The target is gacX, a Rho GTPase-activating protein from Dictyostelium discoideum. An antibody Fv meets it at a site formed by a loop, the helix that follows, and a second stretch farther along the chain.

Target sequence: STVEEVNIPLFLHNGFKYIIQHGLGIEGIFRIAGTKDKVKQLQMQLDKGENIDYDASKVDPVDLADLMKIYFRELPDCLLQSDQYDHFISLLTLDRLGQIQKLRELVSSLRPENREMLKQLIWFLGRIAVNSTTNKMSEENLGLVWGPNLLWKGGKAVSTTDMMELMAGAGKIKLIVTLLIEEQEHVF

Starting design: VH: QVQLVQSGAEVKKPGASVKVSCKASGYTFTSYYMHWVRQAPGQGLEWMGWIDPSDSYTMYNEKFKGKATMTSDTSASTAYMELSSLRSDDTAVYYCARGYDFYDAYFDYWGQGTTVTVSS VL: DIVMTQSPSTLSASVGDRVTITCKASENIDDYLAWYQQKPGKAPKLLISDASKLQSGVPSRFSGSGSGTEFTLTISSLQPDDFATYFCQQIQSYPWTFGQGTKLEIK

Modelled complex:
Amino acid sequence: STVEEVNIPLFLHNGFKYIIQHGLGIEGIFRIAGTKDKVKQLQMQLDKGENIDYDASKVDPVDLADLMKIYFRELPDCLLQSDQYDHFISLLTLDRLGQIQKLRELVSSLRPENREMLKQLIWFLGRIAVNSTTNKMSEENLGLVWGPNLLWKGGKAVSTTDMMELMAGAGKIKLIVTLLIEEQEHVF
Amino acid sequence: QVQLVQSGAEVKKPGASVKVSCKASGYTFTSYYMHWVRQAPGQGLEWMGWIDPSDSYTMYNEKFKGKATMTSDTSASTAYMELSSLRSDDTAVYYCARGYDFYDAYFDYWGQGTTVTVSS
Amino acid sequence: DIVMTQSPSTLSASVGDRVTITCKASENIDDYLAWYQQKPGKAPKLLISDASKLQSGVPSRFSGSGSGTEFTLTISSLQPDDFATYFCQQIQSYPWTFGQGTKLEIK
């Protein structure tokens, strides 16, 4: 971070560092499910405002990966801002250069805290994708699993049941997140 | 409306192999894992594993590694499960299944099942 | 692997009866348990998720309870359509495992 930059939540910052240190080689990270009661316990700690020392607690990177996805799903509005849904989807009608240019415009128009969080998340996902020969998580695979957590139509945080409705556009959202990861140098 | 339609019943001799298909419709095939579940006659259900159709990555229940091979064909929206070196205790109904969350295992969509009978 | 043990194996009951089927997990699974109904020759049907959450379209006479290691499925007033085999399933951790089943028969 540099001067006047909006900070992201501490648990995400430390979580990215932890997974970079311990999880880049885990086959299927973000794709395979964690142990649900352990993920629930981590979430309860976070909700109480407790700091989680990932190293001291020997947190399984797969459980932390699930916690991160849950955090984004439970935001009051999605990170990419639900009122921008149609604008994001419409960029898919453009050629690649136009897609990158429109994506840059859309990202620059996000609220500053959302833009900073997105930038750091996408950088982190890029670190995972660079190691895809080991972890088997390409940009496209990450786009698939992260898409429903980052963009939906409508405003409110959704329940697990409502996740099926979000997945109606999953193929298009997957492409948008894939493009963010692949072209981050030109978008941010 | 999500629909999973499986291939028909098979009768095989010990040592043969069999390939069961599961054709999906009503949703984006590459956006959800496809699970396989077996049920031996008069027995309970056993989760066998899943395949991610987007790149054919598989996760197997260890019990079925080496016995089952899961594949998919995205152009046909079809998942496959092949059983090798069949034995009489492979006789079972084999189901494909999908959950309402793309990686959760609460299965609310099931194929009709494929009976595989292994006898000499 | 988490072992799921159901009891009883077979239960005979009459239309109108209240029945209870139990499922015991070999270790704590919190509330990450489902119940399925299966009729002969048919695929299982999901009835309950997360131990107690009734699925859409499932009659309210079905209910689930429990957490940790002990769970119950209750049918408050049996109907003819309810004679089937019932399975519990944990999704706490891989591999996801099912109980052996409870066959509910007409008396």

H: and L: mark the binder's heavy and light chains, each numbered sequentially, and unprefixed residues are the target's. All structures and binding outcomes here are computed, not measured.

H:Tyr57, in CDR-H2, hydrogen-bonds to Glu27 and rests against Glu27, Arg31 and Lys136. What's the verdict on H:Tyr57→Gln?

Prediction: Unfavourable, with much weaker binding than the start. The variant cannot be placed reliably on the target. Glutamine can hydrogen-bond, but probably cannot replace the ring's broad packing surface.

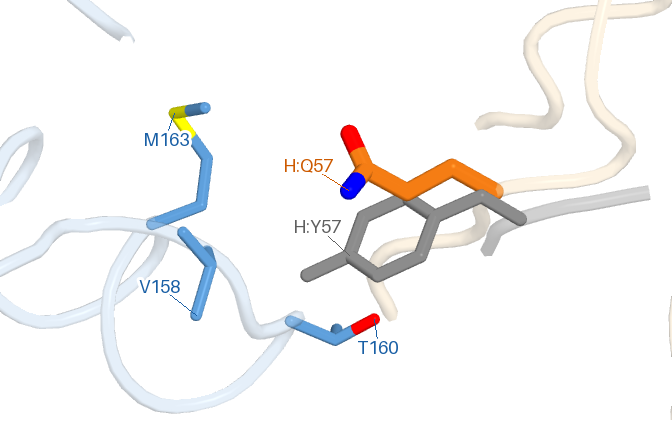
H:Tyr57→Gln, with the old binder overlaid on the new pose, the old side chain gray, the new one orange, and target Val158, Thr160 and Met163 blue. In every panel, a dashed line is a polar contact in that particular model; the text follows the consensus of the predictions, so the two can differ.

L:Gln92, in CDR-L3, touches Thr35 and Asp37, hydrogen-bonds to Asp37 and pairs backbones with Lys36. Should I prioritize L:Gln92→Ser when choosing which binders to make?

Prediction: No, deprioritize it; expected binding falls sharply. No trustworthy pose emerges. Serine may be too short to maintain glutamine's contacts.

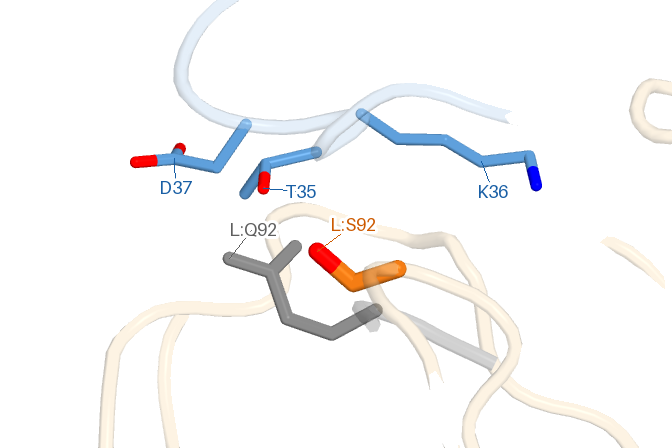
L:Gln92→Ser with target Thr35, Lys36 and Asp37.

Following L:Gln92→Asp, which replaces that same glutamine beside Thr35, Lys36 and Asp37, how does the binder compare with the start?

Prediction: It binds far better in the model and becomes the best design so far. The pose shifts, and L:Asp92 hydrogen-bonds to the backbones of Lys36 and Asp37, while some heavy-chain contacts with Arg31 and Asn141 disappear. A carboxylate suits the exposed backbone NH groups at the start of a helix, which may outweigh repulsion from Asp37.

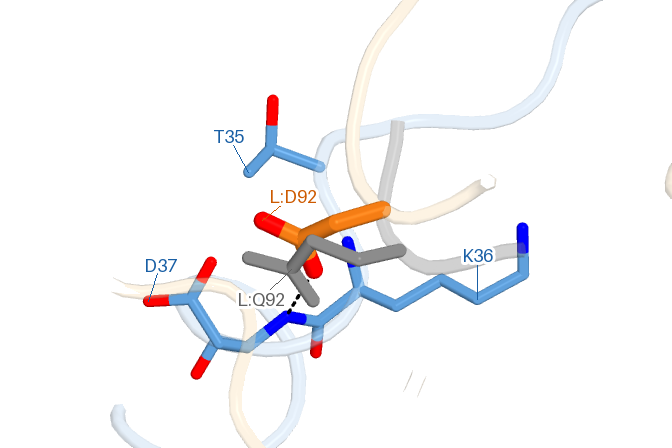
L:Gln92→Asp with target Thr35, Lys36 and Asp37.

Next door, L:Ile91 now makes a backbone hydrogen bond to Lys36. What's the verdict on L:Ile91→Trp?

Prediction: Unfavourable, with weaker modelled binding. The bond survives and the indole lies against Lys36. The heavy chain gains contacts too, but L:Tyr94 leaves Ala33. The contacts do not clearly explain the decline.

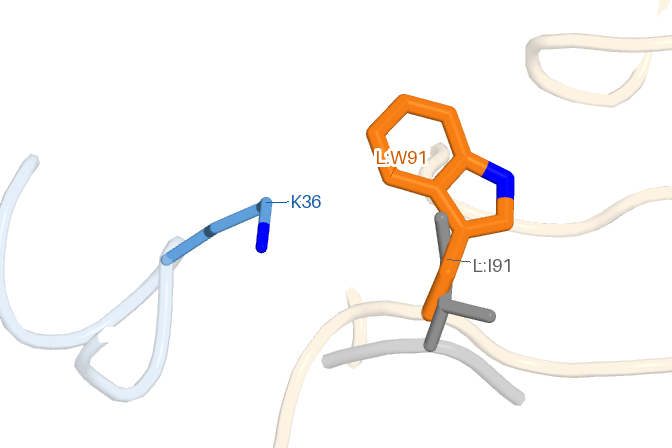
L:Ile91→Trp with target Lys36.

In the best design so far, H:Tyr57 hydrogen-bonds to the Gly28 backbone and touches Arg31, Lys136 and Met137. Should I prioritize H:Tyr57→Glu?

Prediction: No; computed binding drops steeply, and the pose is uncertain. An acid might seem suited to Arg31 and Lys136, but charge apparently cannot substitute for the ring.

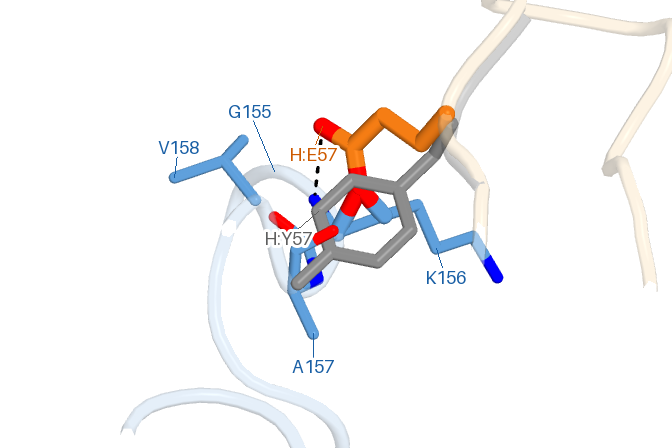
H:Tyr57→Glu, with the old binder overlaid on the new pose, and target Gly155, Lys156, Ala157 and Val158.

L:Asp30, in CDR-L1, forms a salt bridge with Lys40 but sits against the like-charged Asp37. Following L:Asp30→Tyr, how does the variant compare with the best design so far?

Prediction: It is expected to bind far worse. Tyrosine leans on Lys40 without pairing with its charge, and L:Asn28 loses its hydrogen bond to Asp37. The salt bridge is probably worth more than relief from repulsion.

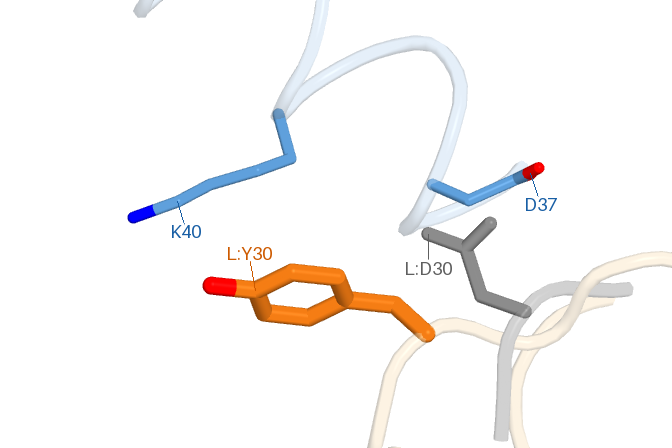
L:Asp30→Tyr with target Asp37 and Lys40.

L:Ile91 still holds Lys36 through its own backbone. What's the verdict on L:Ile91→Tyr?

Prediction: Neutral. Modelled binding is about unchanged, so isoleucine stays. The backbone bond persists, and H:Phe102 comes against Arg31, Ile32 and Ala33 without evident benefit. The position seems to tolerate a ring, though the larger tryptophan may be too bulky.

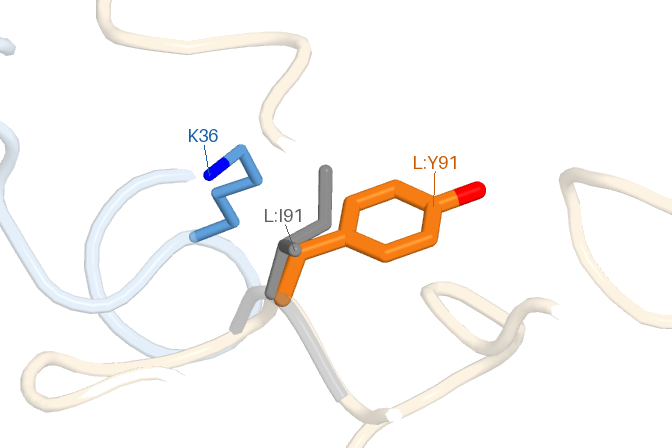
L:Ile91→Tyr with target Lys36.

H:Phe102, in CDR-H3, has no consistent target contact in the best design so far. Does H:Phe102→Asp deserve priority?

Prediction: Yes; computed binding rises greatly, and the edit is carried forward. H:Asp102 nestles against Ile32 and Ala33, hydrogen-bonds to the Ala33 backbone and uses its own backbone to bond with Lys36. Neighbouring H:Tyr103 reaches Ala33 and Asp66. A small acceptor likely suits this loop's exposed backbone better than a phenyl ring does.

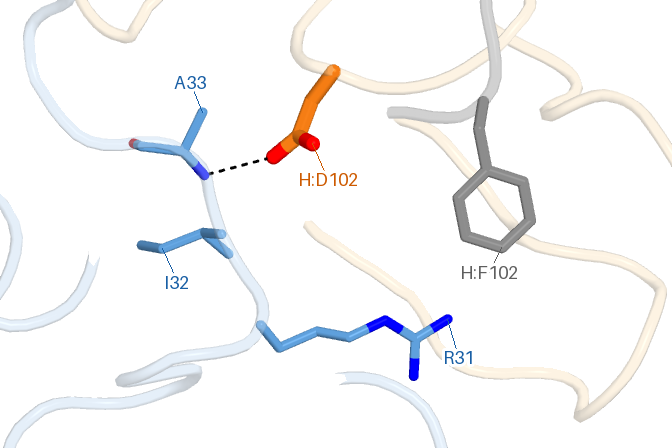
H:Phe102→Asp, with the old binder overlaid on the new pose, and target Arg31, Ile32 and Ala33.

H:Met59, in CDR-H2, rests on Ile32. Following H:Met59→Tyr, how does the binder compare with the best design so far?

Prediction: It binds comparably in the model, and the edit is not kept. Tyrosine covers both Glu27 and Ile32, but CDR-H3 gives up contacts with Ala33 and Lys36. The gains and losses may cancel.

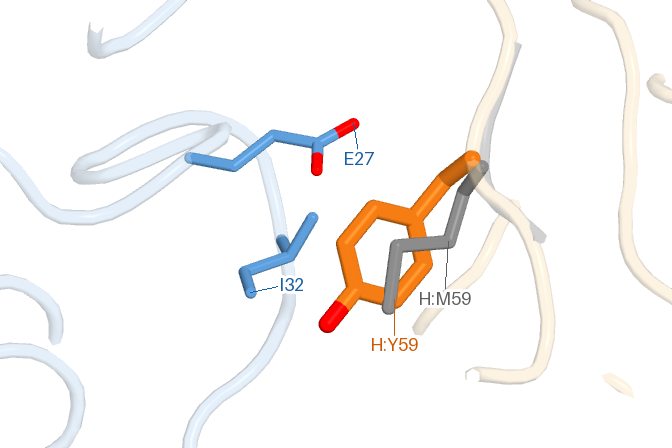
H:Met59→Tyr with target Glu27 and Ile32.

L:Trp96, in CDR-L3, only grazes Lys36. What's the verdict on L:Trp96→Tyr?

Prediction: Probably unfavourable, with weaker binding expected. Tyrosine's contact is equally faint, but the heavy chain rearranges, gaining contacts with Arg31 and Leu144 while losing some with Ile32, Lys136 and Asn141. Tryptophan may help by supporting the binder's loops.

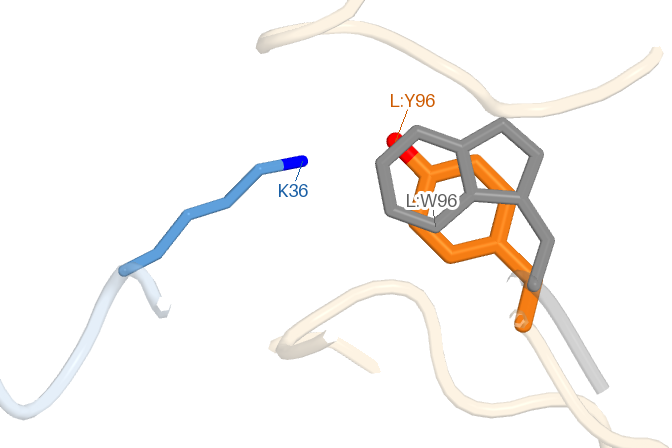
L:Trp96→Tyr with target Lys36.

H:Met59 still touches only Ile32. Should I prioritize H:Met59→Phe?

Prediction: Yes, though computed binding rises only slightly. This becomes the best design so far. The ring spans Glu27 and Ile32 as tyrosine does, so the small advantage may come from having no hydroxyl to accommodate.

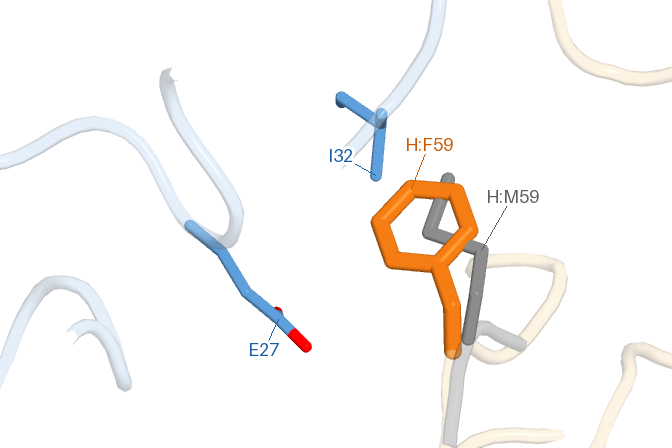
H:Met59→Phe with target Glu27 and Ile32.

L:Asp30 remains paired with Lys40 and close to Asp37. Following L:Asp30→Thr, how does the variant compare with the best design so far?

Prediction: It binds worse in the model. Threonine removes the repulsion and hydrogen-bonds to Asp37. As with tyrosine here, however, the Lys40 salt bridge and the L:Asn28 bond to Asp37 both vanish, which likely accounts for the cost.

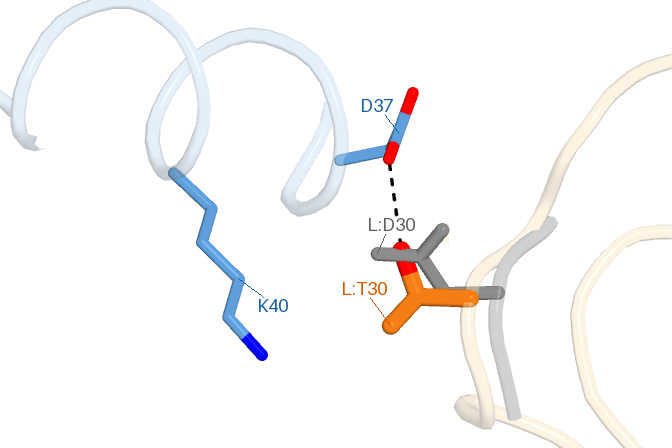
L:Asp30→Thr with target Asp37 and Lys40.

H:Asp55, in CDR-H2, forms a salt bridge with Arg31. What's the verdict on H:Asp55→Tyr?

Prediction: Unfavourable, with far weaker modelled binding. Tyrosine lies against Leu144 instead, and the contacts of H:Tyr57 and H:Phe59 are disturbed. The new hydrophobic contact appears a poor exchange for the charge pair.

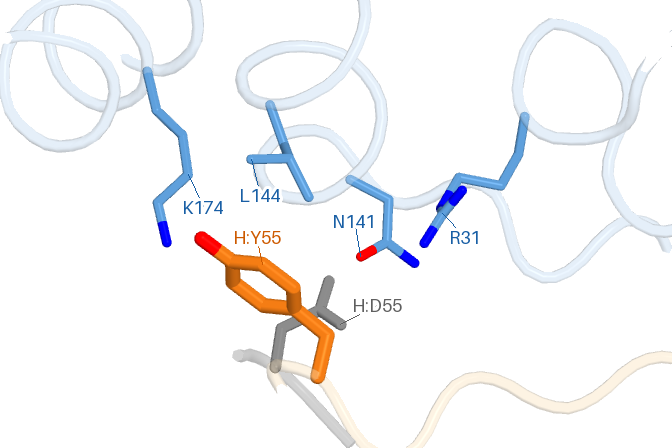
H:Asp55→Tyr with target Arg31, Asn141, Leu144 and Lys174.

H:Tyr57 now sits among Arg31, Lys136, Met137 and Asn141, hydrogen-bonding to the Lys136 backbone. Should I prioritize H:Tyr57→Arg?

Prediction: No; expected binding falls a long way, with no dependable pose to inspect. Positive charge may be unwelcome near Arg31 and Lys136, but neutral and acidic replacements also fare badly, suggesting that losing tyrosine is the shared cause.

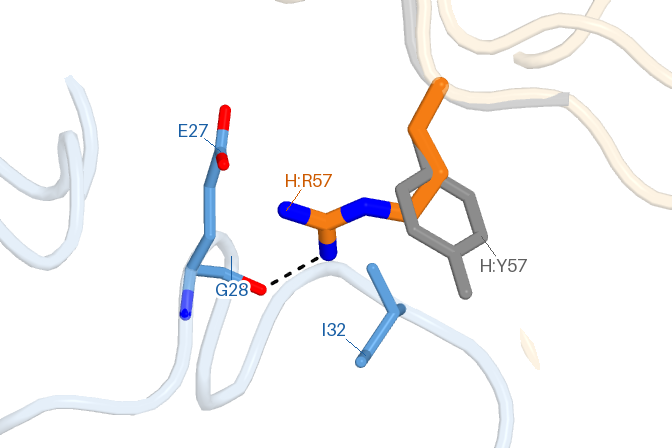
H:Tyr57→Arg, with the old binder overlaid on the new pose, and target Glu27, Gly28 and Ile32.

The best design overall carries H:Met59→Phe/H:Phe102→Asp/L:Gln92→Asp. It is predicted to bind far better than the start, and its interface is modelled with confidence.

Final design: VH: QVQLVQSGAEVKKPGASVKVSCKASGYTFTSYYMHWVRQAPGQGLEWMGWIDPSDSYTFYNEKFKGKATMTSDTSASTAYMELSSLRSDDTAVYYCARGYDDYDAYFDYWGQGTTVTVSS VL: DIVMTQSPSTLSASVGDRVTITCKASENIDDYLAWYQQKPGKAPKLLISDASKLQSGVPSRFSGSGSGTEFTLTISSLQPDDFATYFCQQIDSYPWTFGQGTKLEIK

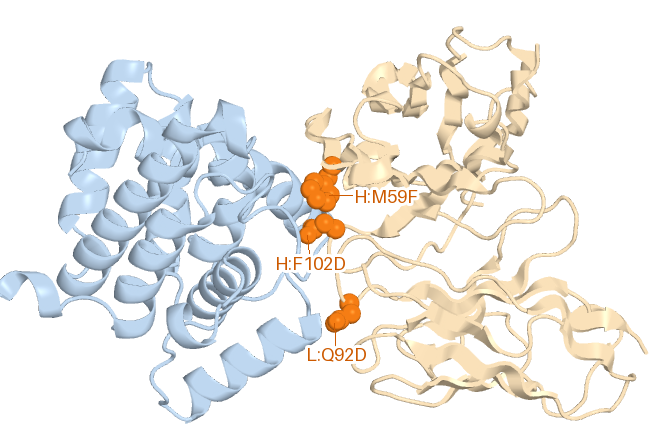
The whole final complex, with the target pale blue, the binder pale orange and the side chains that differ from the start as orange spheres.

Against gacX, the predictions favour well-placed aspartates and an anchoring tyrosine. L:Asp92 and H:Asp102 bring the large gains, apparently by hydrogen-bonding to target backbone at Lys36 and Asp37, and at Ala33, respectively. H:Asp55 joins H:Asp52 in pairing with Arg31, and L:Asp30 pairs with Lys40. H:Tyr57 fits between Arg31 and the stretch around Lys136, while H:Phe59 adds a little over Glu27 and Ile32.

The predictions argue against trading those salt bridges for packing or a neutral hydrogen bond, replacing H:Tyr57 with a flexible polar or charged side chain, or shrinking L:Asp92 to serine. Enlarging L:Ile91 brings no benefit, and L:Trp96 is probably best retained. Closeness to Asp37 is not reason enough to remove a binder acid that has a good partner of its own.